The target was the C2orf76 protein from Eumetazoa, with the sequence: MATDERRDGLTVTVRLIRSFEHKNLKNVVFHKVDPDTTVETFMDRVRKDIQTRPGLPPPFRKHAYDAMKLEFKAHGNKTNNPVINTGDDDKLMLKPGSTLRESGVENETEISFFKREEYDNFVENPVTRW

The starting design was an 82-residue minibinder: QSILESFLKFANNLAEAADDKKLKRQIKRLEKKVKGMSEKQAALAMTNFMDDNWLEISKIGKKYKGLSDDEFYDKLMKIINQ

Here is the predicted structure of the unmutated complex.
Amino acid sequence: MATDERRDGLTVTVRLIRSFEHKNLKNVVFHKVDPDTTVETFMDRVRKDIQTRPGLPPPFRKHAYDAMKLEFKAHGNKTNNPVINTGDDDKLMLKPGSTLRESGVENETEISFFKREEYDNFVENPVTRW
Amino acid sequence: QSILESFLKFANNLAEAADDKKLKRQIKRLEKKVKGMSEKQAALAMTNFMDDNWLEISKIGKKYKGLSDDEFYDKLMKIINQ
Repeated sequence: MATDERRDGLTVTVRLIRSFEHKNLKNVVFHKVDPDTTVETFMDRVRKDIQTRPGLPPPFRKHAYDAMKLEFKAHGNKTNNPVINTGDDDKLMLKPGSTLRESGVENETEISFFKREEYDNFVENPVTRW
Repeated sequence: QSILESFLKFANNLAEAADDKKLKRQIKRLEKKVKGMSEKQAALAMTNFMDDNWLEISKIGKKYKGLSDDEFYDKLMKIINQ
């Protein structure tokens, strides 16, 4: 399907996750995102932009994000307020050498951005203390 | 709950100095939310309050206290973690 993303770039929501256990996340919207940029280049753009983003608390700016995963709401999961879909990493984890387009990023896509080590620990040892 | 009272007093003083009605409402919501919480639960709620309202709080810190974002966030976290 041909879309307007190529003319005006994509609008992408980045879900900055600094804690899976405490559900500490903030959404930051990026406009005019070139879908042919690499995932690694987009990560650098996000890290740079959030250093000066108004209203973003310092811990979210300082966190060492290094992994991106597509966020899909494909099924109506009744579990309250899941932080991230922990399934399908082989398909949904973005590969740094690929473009956003190749990774399946489209206009209005939500992408979670987090520290991989913390994600892996969360998957292995989920805590439901809320 | 002296930690909570110290934080609420500080937050209310900031909202009053800035005449910030939106922040005053959010402080009242926080006060009701944390009634009956453990100290650990209340500290998390206060941290989330700061994060959720950081745009307004950081403006006040800069304008009325002359503090950078980092300095002001650290100041507030010291109150919460006493």

All structures and changes in binding described here were computed, not measured.

The D69->Y variant was predicted to bind much less strongly than the starting design. D69, on binder helix 4, had formed a salt bridge with target R61, which an uncharged aromatic ring cannot reproduce. The variant could not be placed on the target with confidence, and the starting design remained the working design.

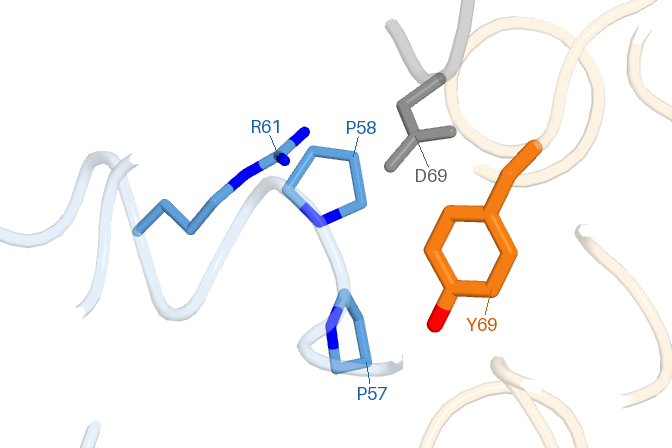
D69->Y overlaid on the earlier pose near target P57, P58 and R61, with the old side chain gray, the new one orange and target residues blue. The close-ups each come from a single predicted structure, whose polar contacts are dashed; only those that persist from model to model count as bonds in the text.

Together, L44->I, D51->E, L55->I and Y73->K appeared to impair predicted binding severely. On binder helix 3, L44 had rested against target W130 and L55 against P54 and G55, while D51 had paired with R18, made a backbone hydrogen bond with K26 and touched P57. Y73, on helix 4, had covered target P58 and P59. No reliable complex emerged, and no single change could be blamed.

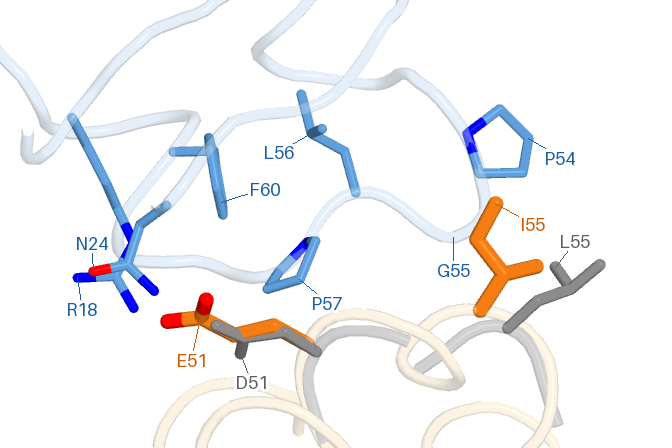
D51->E and L55->I overlaid on the earlier pose near target R18, P54, G55 and P57.

With L44->F, the predicted affinity stayed about where it was. The phenylalanine lay against target H22 instead of W130, apparently trading one ring contact for another. The change was not kept.

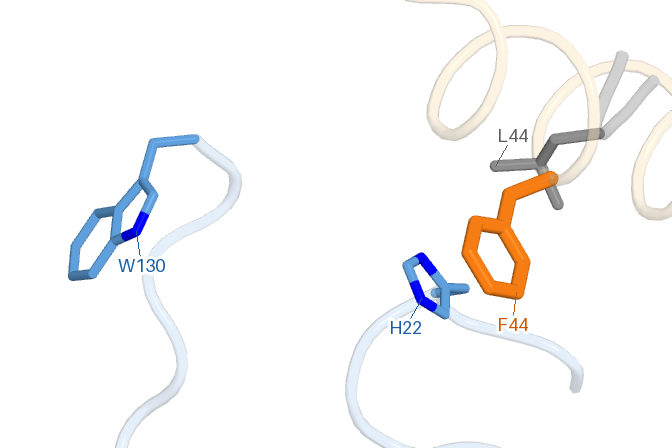
L44->F with target H22 and W130.

For predicted binding, E39->K was essentially neutral. Neither side chain at this helix 3 position made a lasting contact with the target, which probably explains why reversing the charge mattered so little. E39 was retained.

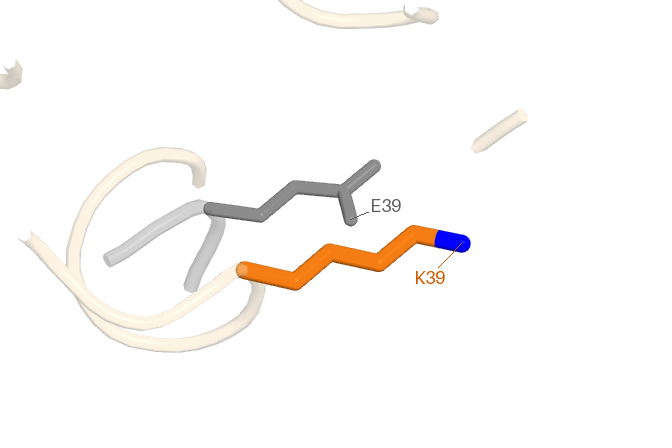
E39->K, with no target residue close enough to be drawn.

With K40->Q, D51->M, D69->M and Y73->L engineered into the binder, the target was expected to find it a looser partner. K40 had made no persistent contact, but the other changes removed the carboxylates facing target R18 and R61 and the ring covering P58 and P59. Any of these losses could have contributed. The binding mode was uncertain, and the variant was dropped.

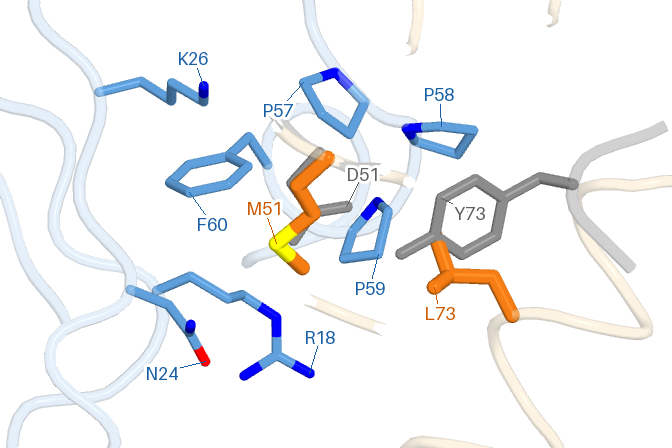
D51->M and Y73->L near target R18, K26, P58 and P59.

The D69->V variant was predicted to bind less strongly and had no dependable placement on the target. Small, nonpolar valine, like bulky tyrosine, lacked the charge to pair with target R61, suggesting that the salt bridge mattered. D69 stayed.

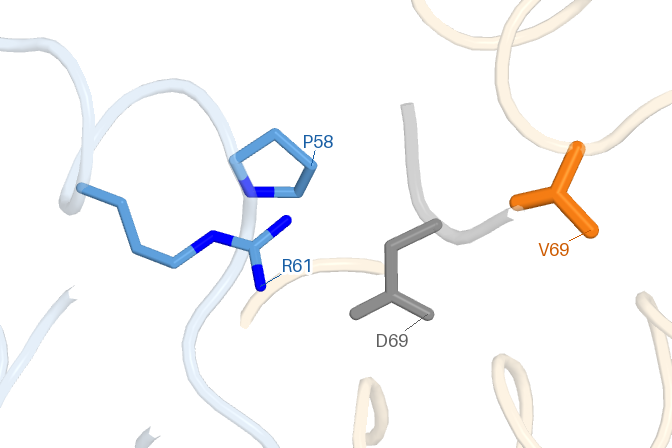
D69->V overlaid on the earlier pose near target P58 and R61.

L44->W with Y73->K appeared to impair binding greatly in the prediction, leaving the complex poorly defined. Tryptophan added bulk where leucine had met target W130, and lysine replaced the ring on P58 and P59 with a flexible, charged chain. Either could have been responsible, and neither was kept.

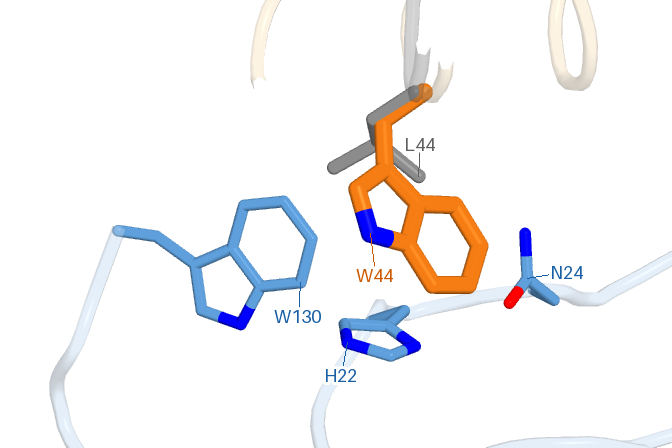
L44->W overlaid on the earlier pose near target H22, N24 and W130.

With L55->S, the predicted affinity fell. Leucine had lain over P54 and G55 in a target loop, and short, polar serine was probably unable to cover that surface. No trustworthy arrangement was obtained, and the working design was unchanged.

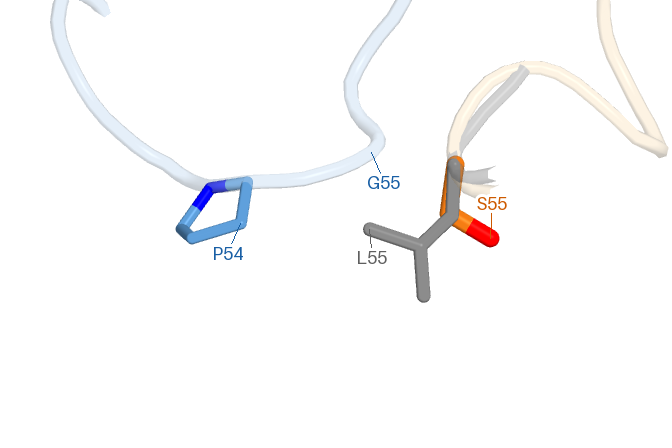
L55->S overlaid on the earlier pose near target P54 and G55.

For predicted binding, the combination of N48->H and L55->M was highly beneficial. On helix 3, H48 preserved the asparagine's hydrogen bond to target N24 and added one to the backbone of H22, while M55 covered P54 and G55 as leucine had. Elsewhere, binder D51 gained contact with target F60 and binder Y73 a hydrogen bond to R18, although binder D70 lost its salt bridge with R61. The added hydrogen bonds offered a plausible explanation, but neither change was tested alone. This variant became the working design.

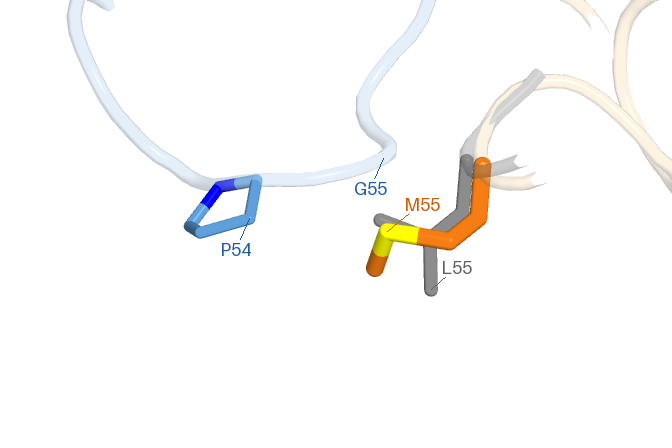
L55->M with target P54 and G55.

Given H48->F and D69->F, the binder was expected to be a far looser partner for the target. Phenylalanine could supply neither the side-chain hydrogen bonds to target H22 and N24 nor the charge opposite R61. The variant was not docked convincingly and was discarded.

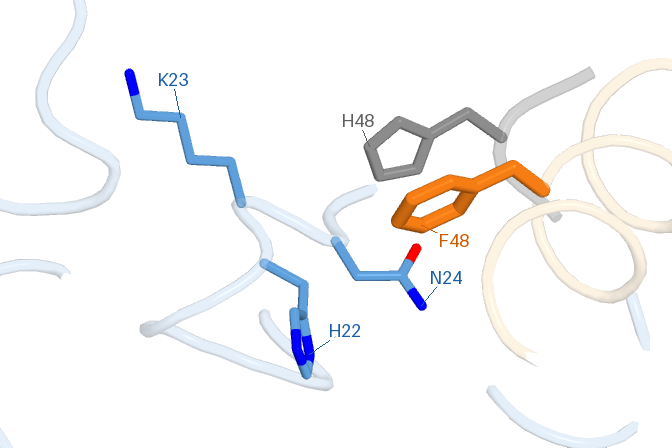
H48->F near target H22, K23 and N24.

The variant carrying H48->F, W54->L, M55->F and D69->N was predicted to bind much less strongly. Besides losing the polar ring at 48 and the charge at 69, it shrank W54, which had spanned target G55, P57 and P58 from helix 3, and put a rigid ring opposite P54 and G55. These effects could not be separated, the new contacts were unresolved, and nothing was carried forward.

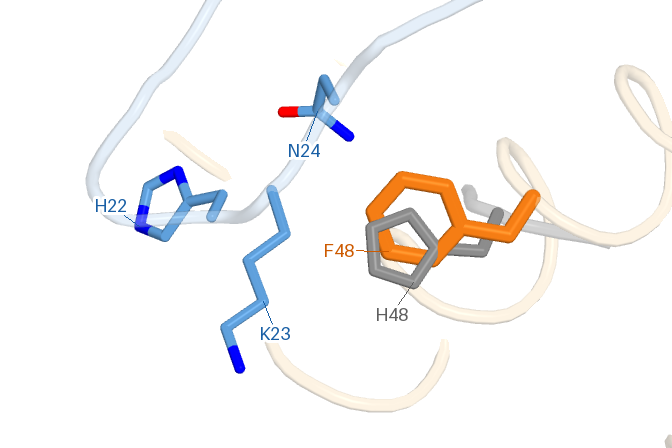
H48->F overlaid on the earlier pose near target H22, K23 and N24.

T47->R, D51->Q, M55->L and D70->N together appeared to weaken modelled binding sharply. T47 had only grazed target R18 and N24, so arginine there may have brought like charges together. The amides at 51 and 70 gave up salt bridges with target R18 and K62, respectively, while position 55 reverted to leucine. Without a reliable complex the cause remained open, and the set was rejected.

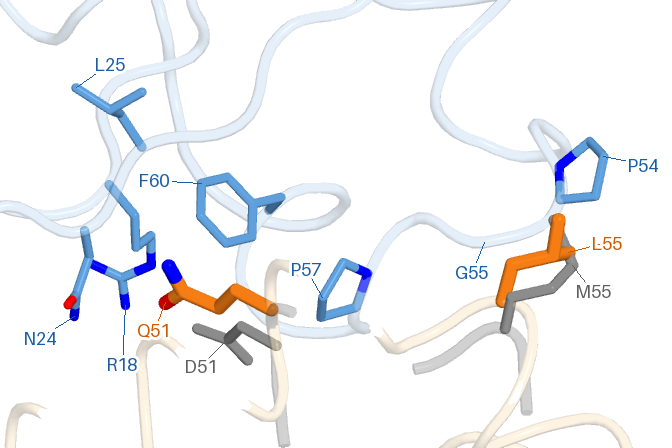
D51->Q and M55->L near target R18, P54, G55 and P57.

With D69->V and Y73->F, the predicted affinity fell steeply and the binder's position became uncertain. Phenylalanine retained a ring suited to target P57, P58 and P59 but lacked the hydroxyl for hydrogen bonding to R18. Because D69->V had already been unfavorable alone, the importance of that hydroxyl was not established. Neither change was adopted.

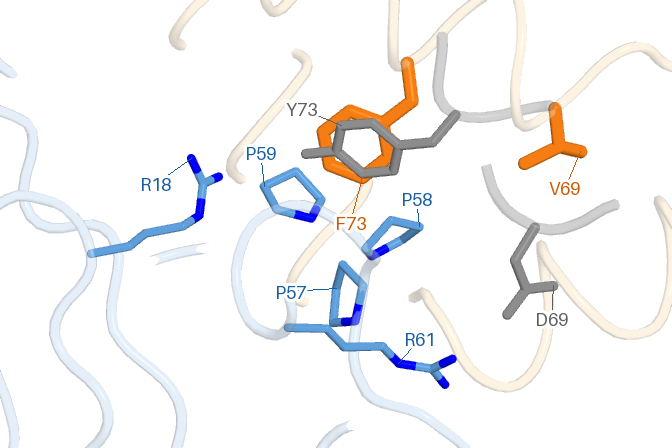
Y73->F and D69->V near target R18, P57, P58, P59 and R61.

For predicted binding, L44->V was beneficial. In the working design, L44 lay against target H22, and valine kept the same contact. The smaller side chain may have fitted more comfortably, but the contacts did not explain the gain. V44 entered the working design.

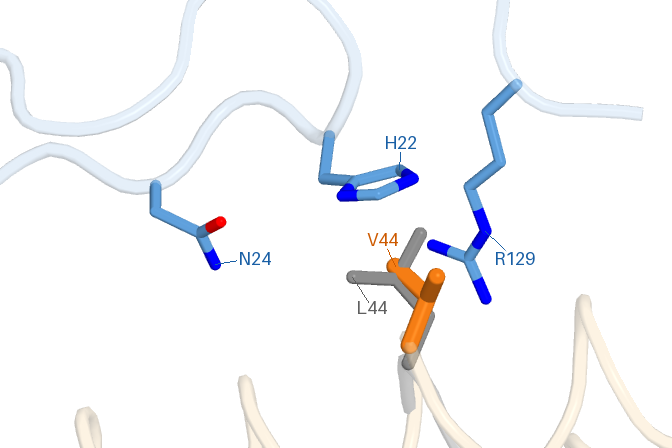
L44->V with target H22, N24 and R129.

With V44->I and D74->E introduced, the target was expected to find the binder a largely unchanged partner. Isoleucine, also branched and nonpolar, met target H22 as valine had, and neither acid at position 74 on helix 4 engaged the target consistently. The working design stayed as it was.

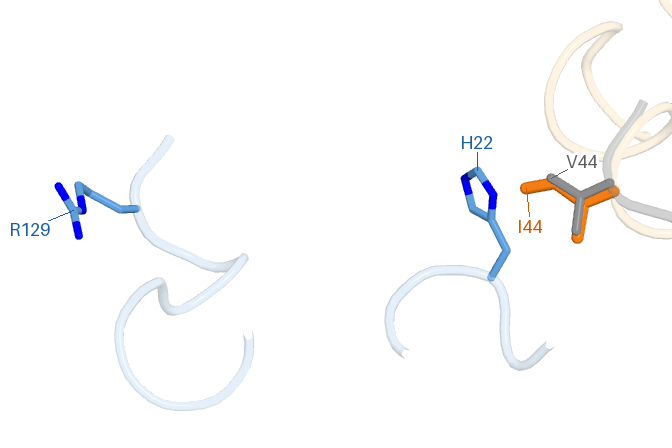
V44->I with target H22 and R129.

The W54->M variant was predicted to bind much less strongly, with no well-defined complex. The broad indole had lain across target G55, P57 and P58. Aromatic faces stack well against proline rings, and a narrow, flexible methionine probably could not replace that surface. W54 was retained.

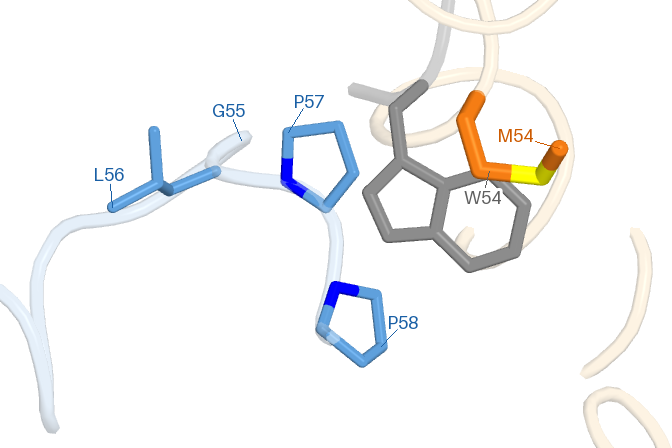
W54->M overlaid on the earlier pose near target G55, P57 and P58.

Q1->S, A42->Q, V44->I and T47->V together appeared to improve predicted binding. Position 1, at the binder's N-terminus, and position 42, on helix 3, made no sustained target contact before or after. I44 still met target H22, and V47 only brushed R18 and N24, as threonine had. The contacts thus gave no clear reason for the gain, and no one change could be credited. All four joined the working design.

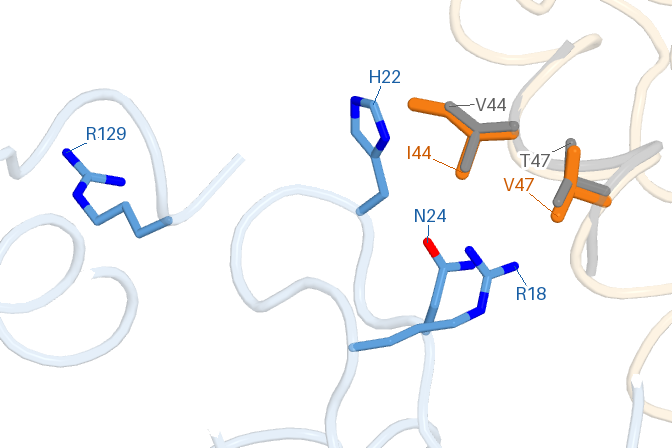
V44->I and T47->V with target R18, H22, N24 and R129.

With Q41->R, the predicted affinity remained roughly the same. Both long side chains reached from helix 3 to lie against target W130, and the added charge brought no evident advantage. Q41 was kept.

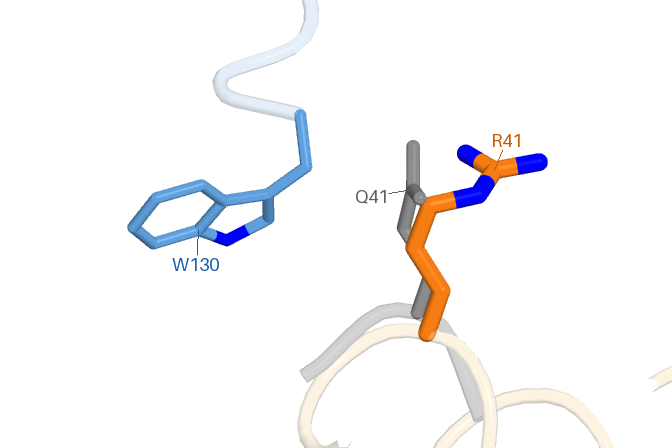
Q41->R with target W130.

The best design overall carried Q1->S, A42->Q, L44->I, T47->V, N48->H and L55->M. It was predicted to bind far more strongly than the starting design, through a confidently modelled interface. Its sequence was: SSILESFLKFANNLAEAADDKKLKRQIKRLEKKVKGMSEKQQAIAMVHFMDDNWMEISKIGKKYKGLSDDEFYDKLMKIINQ

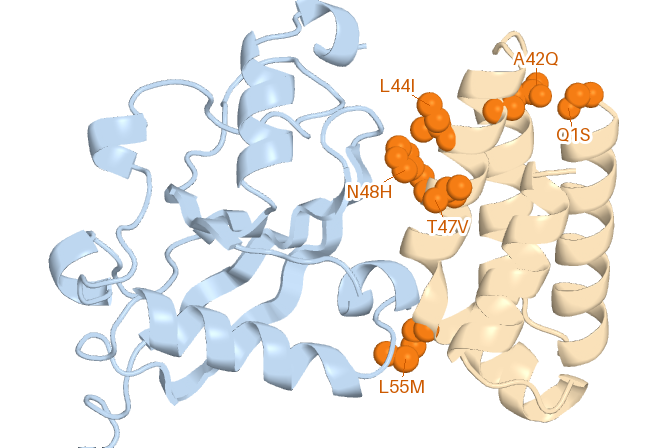
The final complex, with the target pale blue, the binder pale orange and side chains that differ from the start shown as orange spheres.

Overall, the predictions favored a binder that covered the target's proline-rich stretch from P54 to P59 with broad or long side chains. Tryptophan at binder position 54 lay on G55, P57 and P58, and methionine at 55 on P54 and G55. Tyrosine at 73 lay on P57 to P59 and hydrogen-bonded to R18. Around this patch, the predictions favored acids opposite the target's arginines, with binder D69 pairing with R61 and binder D51 with R18.

Beside target H22, K23 and N24, the favored residue was a histidine at binder position 48, which hydrogen-bonded to all three in the final model. A compact, branched valine or isoleucine at 44 suited target H22. At the edge of the interface, binder K40 paired with target E21, and either glutamine or arginine at 41 could rest on W130.

The clearest things to avoid were replacing D69 with an uncharged residue, exchanging the W54 ring for a slimmer chain, and putting a small polar residue at 55. Replacing H48, D51 or Y73 also always accompanied weaker predicted binding, but those changes were only made in combination, so the case for each was less certain.